# A nanobody against a bacterial histidine kinase

The target was a bacterial histidine kinase, and the sequence used may represent a single domain of it.

Target sequence: MNILLVDDEKKFASMLAKRLKLRGIKVDYFFDANTAIQRVENCKNYDVAVLDVKMPGMGGIELRRKLSSIDPRMKFIFLTGHGSKNDYKTGISEASYYLPKPLKINDLIETLYVVAPQNEENKNNF

The binder was a nanobody of 114 residues, with three binding loops (CDR1, CDR2 and CDR3) on a conserved framework.

Starting design: QVQLVESGGGLVQAEGSLRLSCLVSGDISDIDLMGWYRQAPGKQREFVARIFSSGRTNYADSVRGRFTISKDNSKKTLYLQMGSLQPEDTAVYYCRLISDYLYWGQGTQVTVSS

Co-folded model of the target and the binder:
Amino acid sequence: MNILLVDDEKKFASMLAKRLKLRGIKVDYFFDANTAIQRVENCKNYDVAVLDVKMPGMGGIELRRKLSSIDPRMKFIFLTGHGSKNDYKTGISEASYYLPKPLKINDLIETLYVVAPQNEENKNNF
Amino acid sequence: QVQLVESGGGLVQAEGSLRLSCLVSGDISDIDLMGWYRQAPGKQREFVARIFSSGRTNYADSVRGRFTISKDNSKKTLYLQMGSLQPEDTAVYYCRLISDYLYWGQGTQVTVSS
Repeated sequence: MNILLVDDEKKFASMLAKRLKLRGIKVDYFFDANTAIQRVENCKNYDVAVLDVKMPGMGGIELRRKLSSIDPRMKFIFLTGHGSKNDYKTGISEASYYLPKPLKINDLIETLYVVAPQNEENKNNF
Repeated sequence: QVQLVESGGGLVQAEGSLRLSCLVSGDISDIDLMGWYRQAPGKQREFVARIFSSGRTNYADSVRGRFTISKDNSKKTLYLQMGSLQPEDTAVYYCRLISDYLYWGQGTQVTVSS
């Protein structure tokens, strides 16, 4: 499973990426939307993008739209600092998940495995 | 030091049943998820089933409806109940645990004869 992490909080992004790597999850992380877009445009494939909603310039919601246009198969998880319930309800018809900050890593791990089709396990079994 | 020890493998006839166990020993942090993987000869290791800390479960299509994953937290044991076994289920079955690190067991052989 290859993860794209985009969050302008550099210490948070790097520490979360380290924790995911220790758990056997491949992750690339970026501190702004434009750099992340360039990586995906250069044919790097990701299964799931984990996007901070509020970022300077382009936020996570608009970043999702641009990434989806490049790779429609990519799945998305949003990190939010104040749990915007309205944004979550508005996006119900889309395959999008919201997780609040401060982030519990086991919630992210579960959501990643639910959302990502497996390299070896492309299934939901509920 | 954390160890995962699988047991319950063996030889079984087609349509038979087996129950695999995975005992978790040692000092371990909060467990994020546990699961079963298998590797048939000459094939890549593949996902079979997983159970999250929430109790939510996930299965590969090839085993859905035939296999059941469960856990007993008091015994620190993960189970895989395998029913309606077919020769294609022949593999080494591995326990996997994710907590602060990723841990694998040594594997247990399951052989399904026709």

The site comprised a helix end at target residues Leu22 to Gly24, a helical face from Asn106 to Val114, and the tail beyond it. Residues are numbered sequentially along each chain, without an antibody numbering scheme. All structures and effects on binding described here were computed, and none was observed experimentally. In each round, a script made substitutions in the best design so far, and the variant was compared with that design.

## CDR1 and CDR2 along the helical face

Round 1 combined D32Y, N58E and L102T. The binder's Asp32, in CDR1, had formed a salt bridge with target Arg23 and rested against Asn106 and Ile109. Asn58, in CDR2, had grazed target Tyr113, and Leu102, in CDR3, had brushed Leu22 to Gly24. The variant ranked far lower and could not be placed reliably on the target. Tyrosine may have been too bulky for position 32, although the other substitutions could also have contributed.

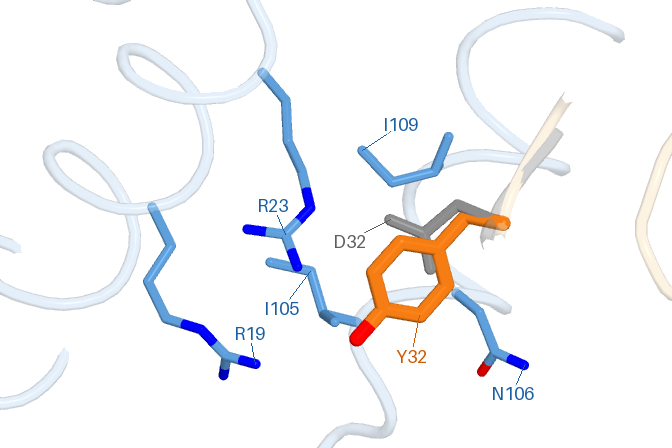
D32Y overlaid on the earlier design's pose near target Arg23, Asn106 and Ile109, with the old side chain gray, the new one orange and target residues blue. These views use one predicted model apiece and draw its polar contacts as dashes; the discussion ignores those that don't recur across predictions.

Round 2 introduced T57I and N58Q in CDR2, where Thr57 had no stable target contact and Asn58 only grazed target Tyr113. The predicted effect was large and positive, and both substitutions were carried forward. Gln58 hydrogen-bonded to the Tyr113 backbone, while Ile57 made no steady contact and framework Phe47 lost its contact with target Glu121. Glutamine's extra methylene plausibly brought its amide within reach of the backbone, though an indirect contribution from Ile57 could not be excluded.

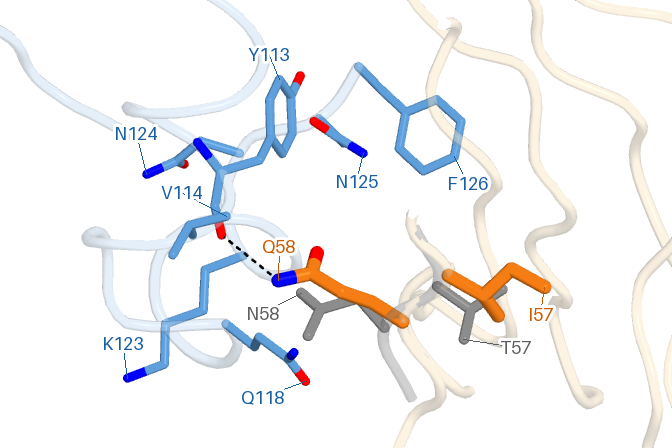
N58Q and T57I, shown with target Tyr113, Val114 and Gln118.

Round 3 paired D32I with the reversion Q58N, altering the residues that engaged target Arg23 and the Tyr113 backbone. This variant underperformed in silico. Ile32 still lay against Asn106 and Ile109 but could form no salt bridge, and Asn58 again only skimmed Tyr113. The result was consistent with a useful hydrogen bond at position 58, but did not separate the two losses.

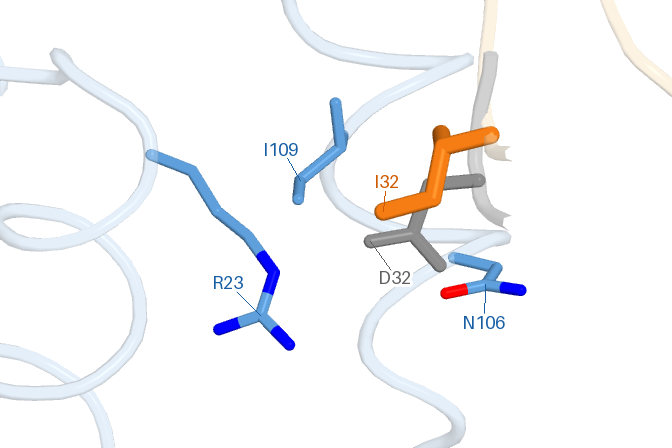
D32I beside target Arg23, Asn106 and Ile109.

## Contacts around Glu110 and the helix end

Round 4 tested S54M and L102W. In the best design so far, Ser54 of CDR2 hydrogen-bonded to target Glu110, while Leu102 leaned on Arg23 and shared a backbone-to-backbone hydrogen bond with Leu22. The pair was expected to reduce affinity greatly. Met54, lacking a hydroxyl, scarcely reached Glu110. Trp102 lay against Arg23 and Gly24 without the backbone bond, and binder Arg96 lost its hydrogen bond to target Tyr113. The large indole may have displaced CDR3.

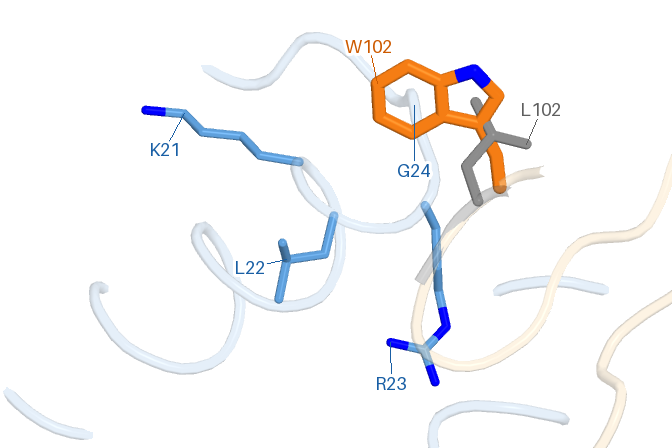
L102W with target Lys21, Leu22, Arg23 and Gly24.

In round 5, R50N and L102T replaced a CDR2 arginine that lay against target Tyr113 and paired with Glu121, and the leucine adjoining Leu22 and Arg23. The variant came out behind in the prediction. Thr102 kept the leucine's contacts and added a hydrogen bond to the Arg23 backbone, whereas Asn50 lost the salt bridge and hardly touched Tyr113. Shortening and neutralizing residue 50 therefore seemed the likelier cost.

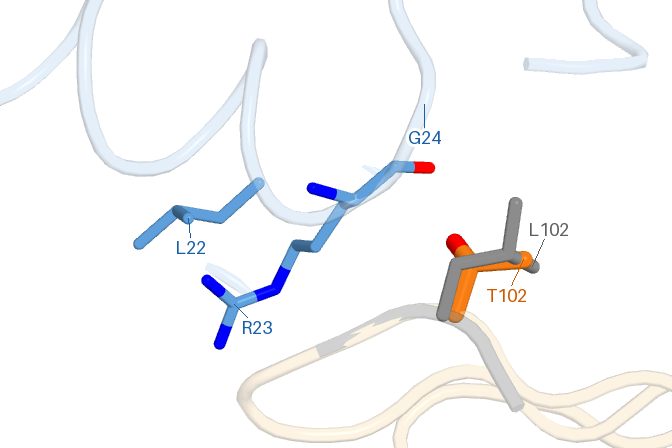
L102T next to target Leu22, Arg23 and Gly24.

Round 6 changed adjacent CDR2 serines through S53K and S54N. Ser53 had lightly touched target Asn106, and Ser54 had bonded to Glu110. The design ranked much lower, with no dependable binding mode. Both replacements were larger than serine and may have crowded a loop lying close to the helix.

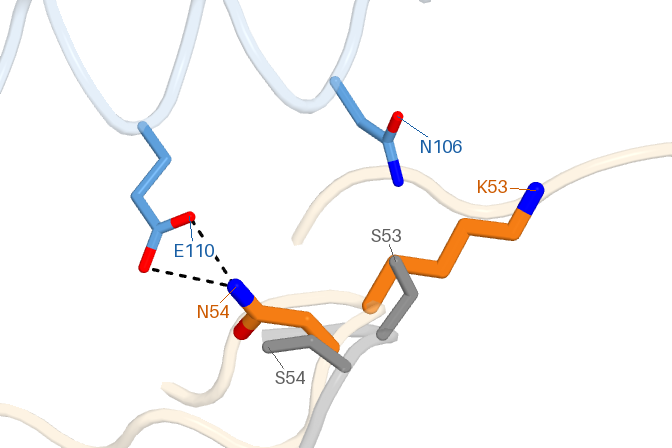
S54N and S53K with target Asn106 and Glu110.

## CDR3 and the residues surrounding Tyr113

Round 7 brought together L33F in CDR1 and D100K in CDR3. Leu33 had rested on target Tyr113, while Asp100 made only glancing contact with Leu22 and Arg23. The predicted effect was strongly negative, and the position of the binder became uncertain. A lysine near Arg23 could have been repelled, or the phenyl ring could have crowded Tyr113.

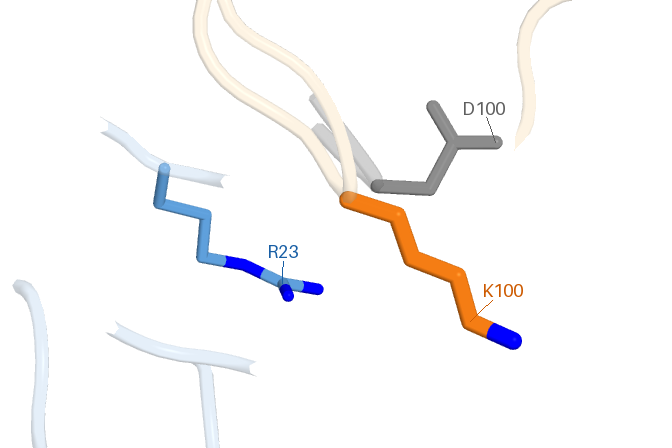
D100K near target Arg23, superimposed on the earlier design's pose.

The substitutions in round 8 were Q58L and D100I, at the glutamine bonded to the target's Tyr113 backbone and the aspartate bordering Arg23. The variant fell far behind in the prediction and yielded no trustworthy complex. Leucine's side chain cannot form hydrogen bonds, and isoleucine removed a negative charge near the arginine, so either could have been responsible.

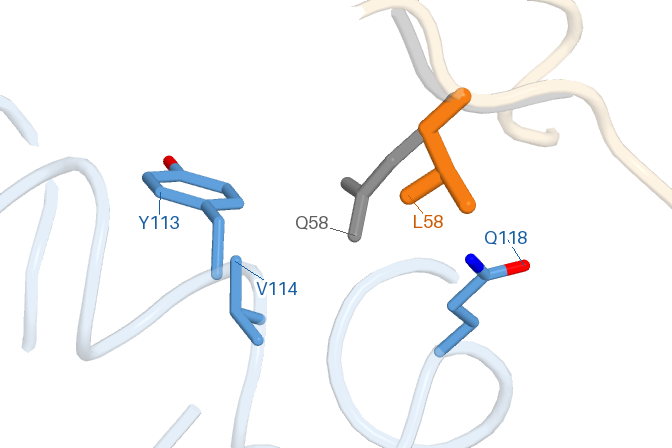
Q58L on the earlier design's pose, with target Tyr113, Val114 and Gln118.

Round 9 made R96Y and D100W within CDR3. Arg96 had hydrogen-bonded to target Tyr113 and formed a salt bridge with Glu121, while Asp100 sat at the edge of the interface. These changes were expected to reduce affinity sharply, and no reliable arrangement emerged. Exchanging charged residues for aromatic rings ruled out the salt bridge and may have reshaped the loop.

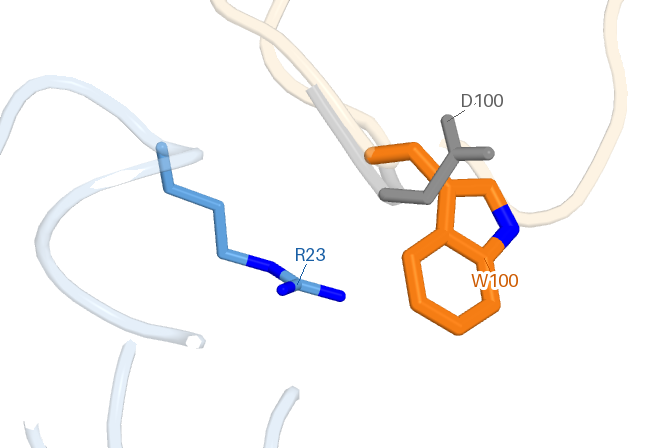
D100W in the vicinity of target Arg23.

Round 10 combined R50I, F52I and Y101R. Binder Arg50 had engaged target Tyr113 and Glu121, Phe52 had covered Glu110 and Tyr113, and Tyr101 had lain against Leu22. The variant underperformed badly in silico, and its docking was unresolved. Isoleucines probably covered Tyr113 less well than the long arginine and flat ring, while Arg101 put a charge where an aromatic ring had met a hydrophobic residue.

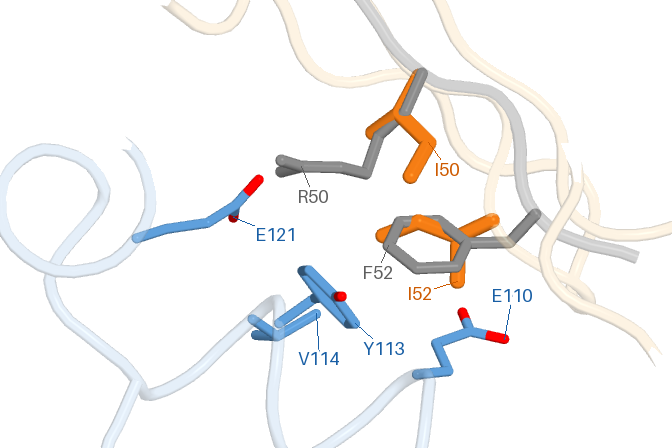
F52I and R50I overlaid on the earlier design's pose, with target Glu110, Tyr113, Val114 and Glu121.

Round 11 applied S54A and D100N to the serine bonded to target Glu110 and the aspartate near Leu22 and Arg23. It ranked far lower, without a credible placement. Although both substitutions nearly preserved size, they removed a hydroxyl and a charge, suggesting that polar complementarity mattered at one or both positions.

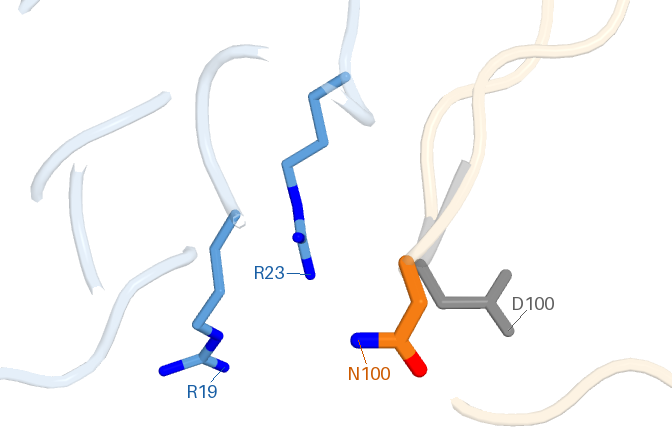
D100N superimposed on the earlier design's pose near target Arg19 and Arg23.

In round 12, D32G and S99I replaced the aspartate touching target Arg23, Asn106 and Ile109, and a CDR3 serine with a backbone hydrogen bond to Arg23. The predicted effect was large and negative, and the complex was poorly defined. Glycine left no side chain to fill the space beside Ile109, and branched isoleucine may have distorted the backbone at position 99.

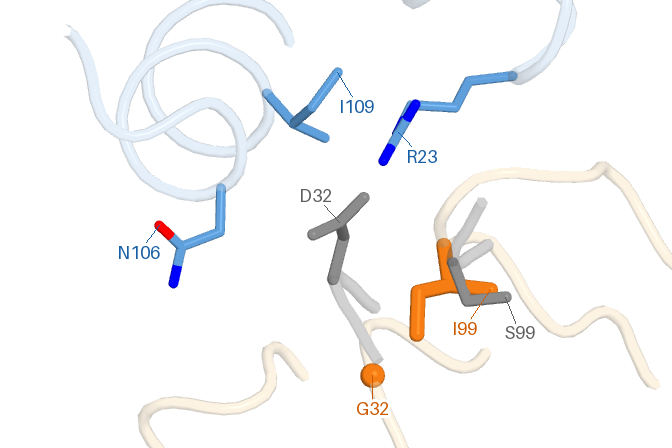
D32G and S99I on the earlier design's pose, with target Arg23, Asn106 and Ile109.

Round 13 introduced S54H, S99W and Y101W, at residues that had contacted target Glu110, Arg23 and Leu22, respectively. The design came out well behind in the prediction and had no convincing orientation. Every substitution added bulk, so crowding was plausible, but its location could not be assigned.

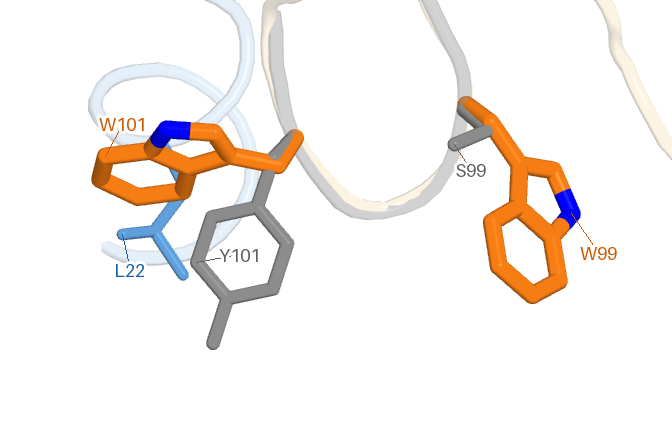
Y101W and S99W near target Leu22, overlaid on the earlier design's pose.

## The loops flanking Leu22, Arg23 and Asn106

Round 14 comprised S54A, D100E and L102M. Ser54 had bonded to target Glu110, Asp100 had skirted Leu22 and Arg23, and Leu102 had contacted both of those residues. The variant ranked lower. Glu100 remained peripheral, and Met102 kept the backbone bond to Leu22 while touching Arg23 and Gly24. Ala54 barely met Glu110, making the missing hydroxyl the most apparent explanation. The drop was milder than in round 11, possibly because position 100 stayed acidic.

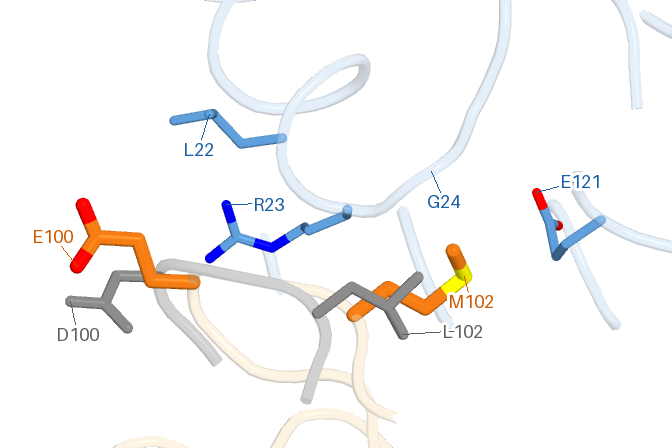
L102M and D100E with target Leu22, Arg23, Gly24 and Glu121.

Round 15 tested I28V, R56K and L102D. Ile28, in CDR1, had no persistent target contact, Arg56, in CDR2, lay across target Glu110 and Val114, and Leu102 adjoined Leu22 and Arg23. The combination was expected to enhance affinity and became the best design so far. Val28 made no steady contact, and Lys56 touched only Val114. Asp102 preserved the backbone bond to Leu22 and lay against Arg23 and Gly24. Its charge may have suited this basic patch, but no salt bridge appeared, and the gain could not be credited to one substitution.

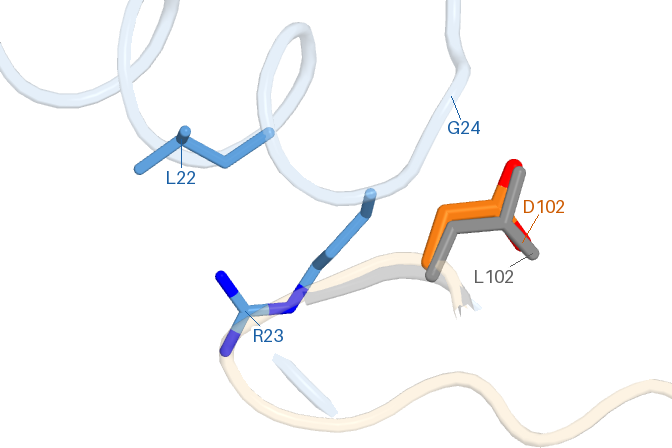
L102D alongside target Leu22, Arg23 and Gly24.

Round 16 made L33W, F52K and S53L. Leu33 had touched target Tyr113, Phe52 had covered Glu110 and Tyr113, and Ser53 by then hydrogen-bonded to Asn106. The variant underperformed by a wide margin in silico and could not be positioned with confidence. It lacked both the phenyl ring and the hydroxyl, and, as in round 7, an aromatic residue at position 33 may have been too large.

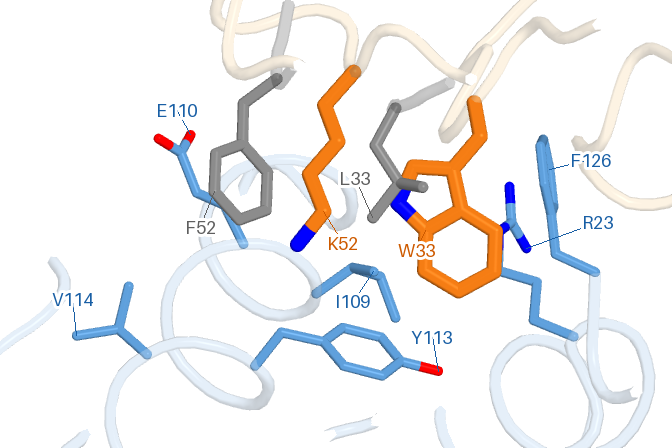
L33W and F52K with target Arg23, Ile109, Glu110, Tyr113 and Val114.

Round 17 combined D100N and Y101V, changing the peripheral aspartate and the tyrosine resting on target Leu22. The predicted effect was negative. Asn100 remained marginal, and Val101 scarcely reached Leu22. Elsewhere, binder Ser53 lost its bond to Asn106 and Ile98 its contact with Tyr113. Valine was probably too short to replace the ring, although the lost charge may also have counted.

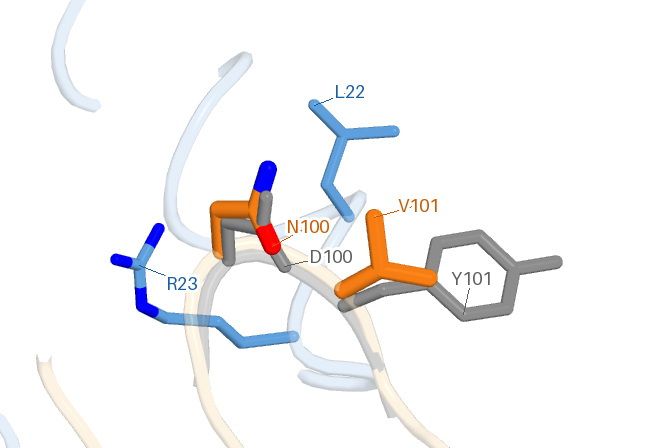
D100N and Y101V beside target Leu22 and Arg23.

Round 18 placed D32A and L33M in CDR1. Asp32 had paired with target Arg23 and touched Asn106 and Ile109, while Leu33 had rested on Tyr113. The variant came out ahead in the prediction and was retained. Ala32 kept the contacts with Asn106 and Ile109 without the salt bridge, and Met33 had no stable target contact. Binder Asp30 gained a hydrogen bond to Asn106 as Ser53 lost its own. A small side chain may have let CDR1 settle more favorably, but the contacts did not clearly explain the gain.

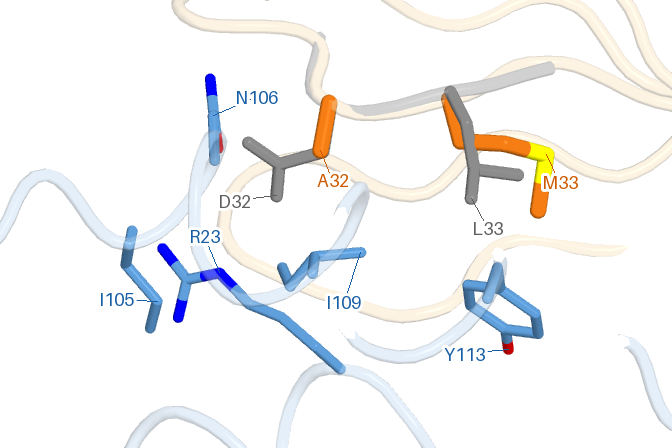
D32A and L33M with target Arg23, Asn106, Ile109 and Tyr113.

## The interface as a whole

The best design overall came from round 18 and carried I28V, D32A, L33M, R56K, T57I, N58Q and L102D.

Final design: QVQLVESGGGLVQAEGSLRLSCLVSGDVSDIAMMGWYRQAPGKQREFVARIFSSGKIQYADSVRGRFTISKDNSKKTLYLQMGSLQPEDTAVYYCRLISDYDYWGQGTQVTVSS

It ranked far higher than the starting design, and its interface was predicted with confidence. The framework also met the target's tail, with Gln39 hydrogen-bonded to Asn125, and Arg45 and Trp104 against Phe126.

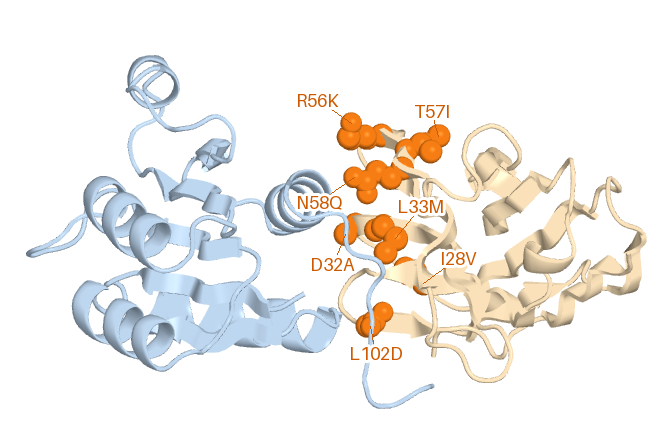
The final complex, with the target pale blue, the binder pale orange and side chains that differ from the start as orange spheres.

Because substitutions were always made in groups, preferences at individual positions remained inferences. Along the helical face, the predictions favored long Arg50 and aromatic Phe52 against target Tyr113, a small hydroxyl at position 54 for Glu110, and Gln58 reaching the Tyr113 backbone. Lysine served at position 56 against Val114. In CDR1, they favored alanine at position 32 beside Asn106 and Ile109, where the salt bridge to Arg23 appeared dispensable, with Asp30 bonding to Asn106.

At the helix end, the predictions favored Ile98 and Ser99 against target Arg23, aspartate at position 100, tyrosine at 101 against Leu22, and a residue at 102 that preserved the backbone bond to Leu22, with aspartate in the best design. They disfavored variants that placed aromatic bulk at positions 32, 33, 99 or 102, enlarged Ser53, replaced Ser54 or Arg96, or removed the negative charge at position 100.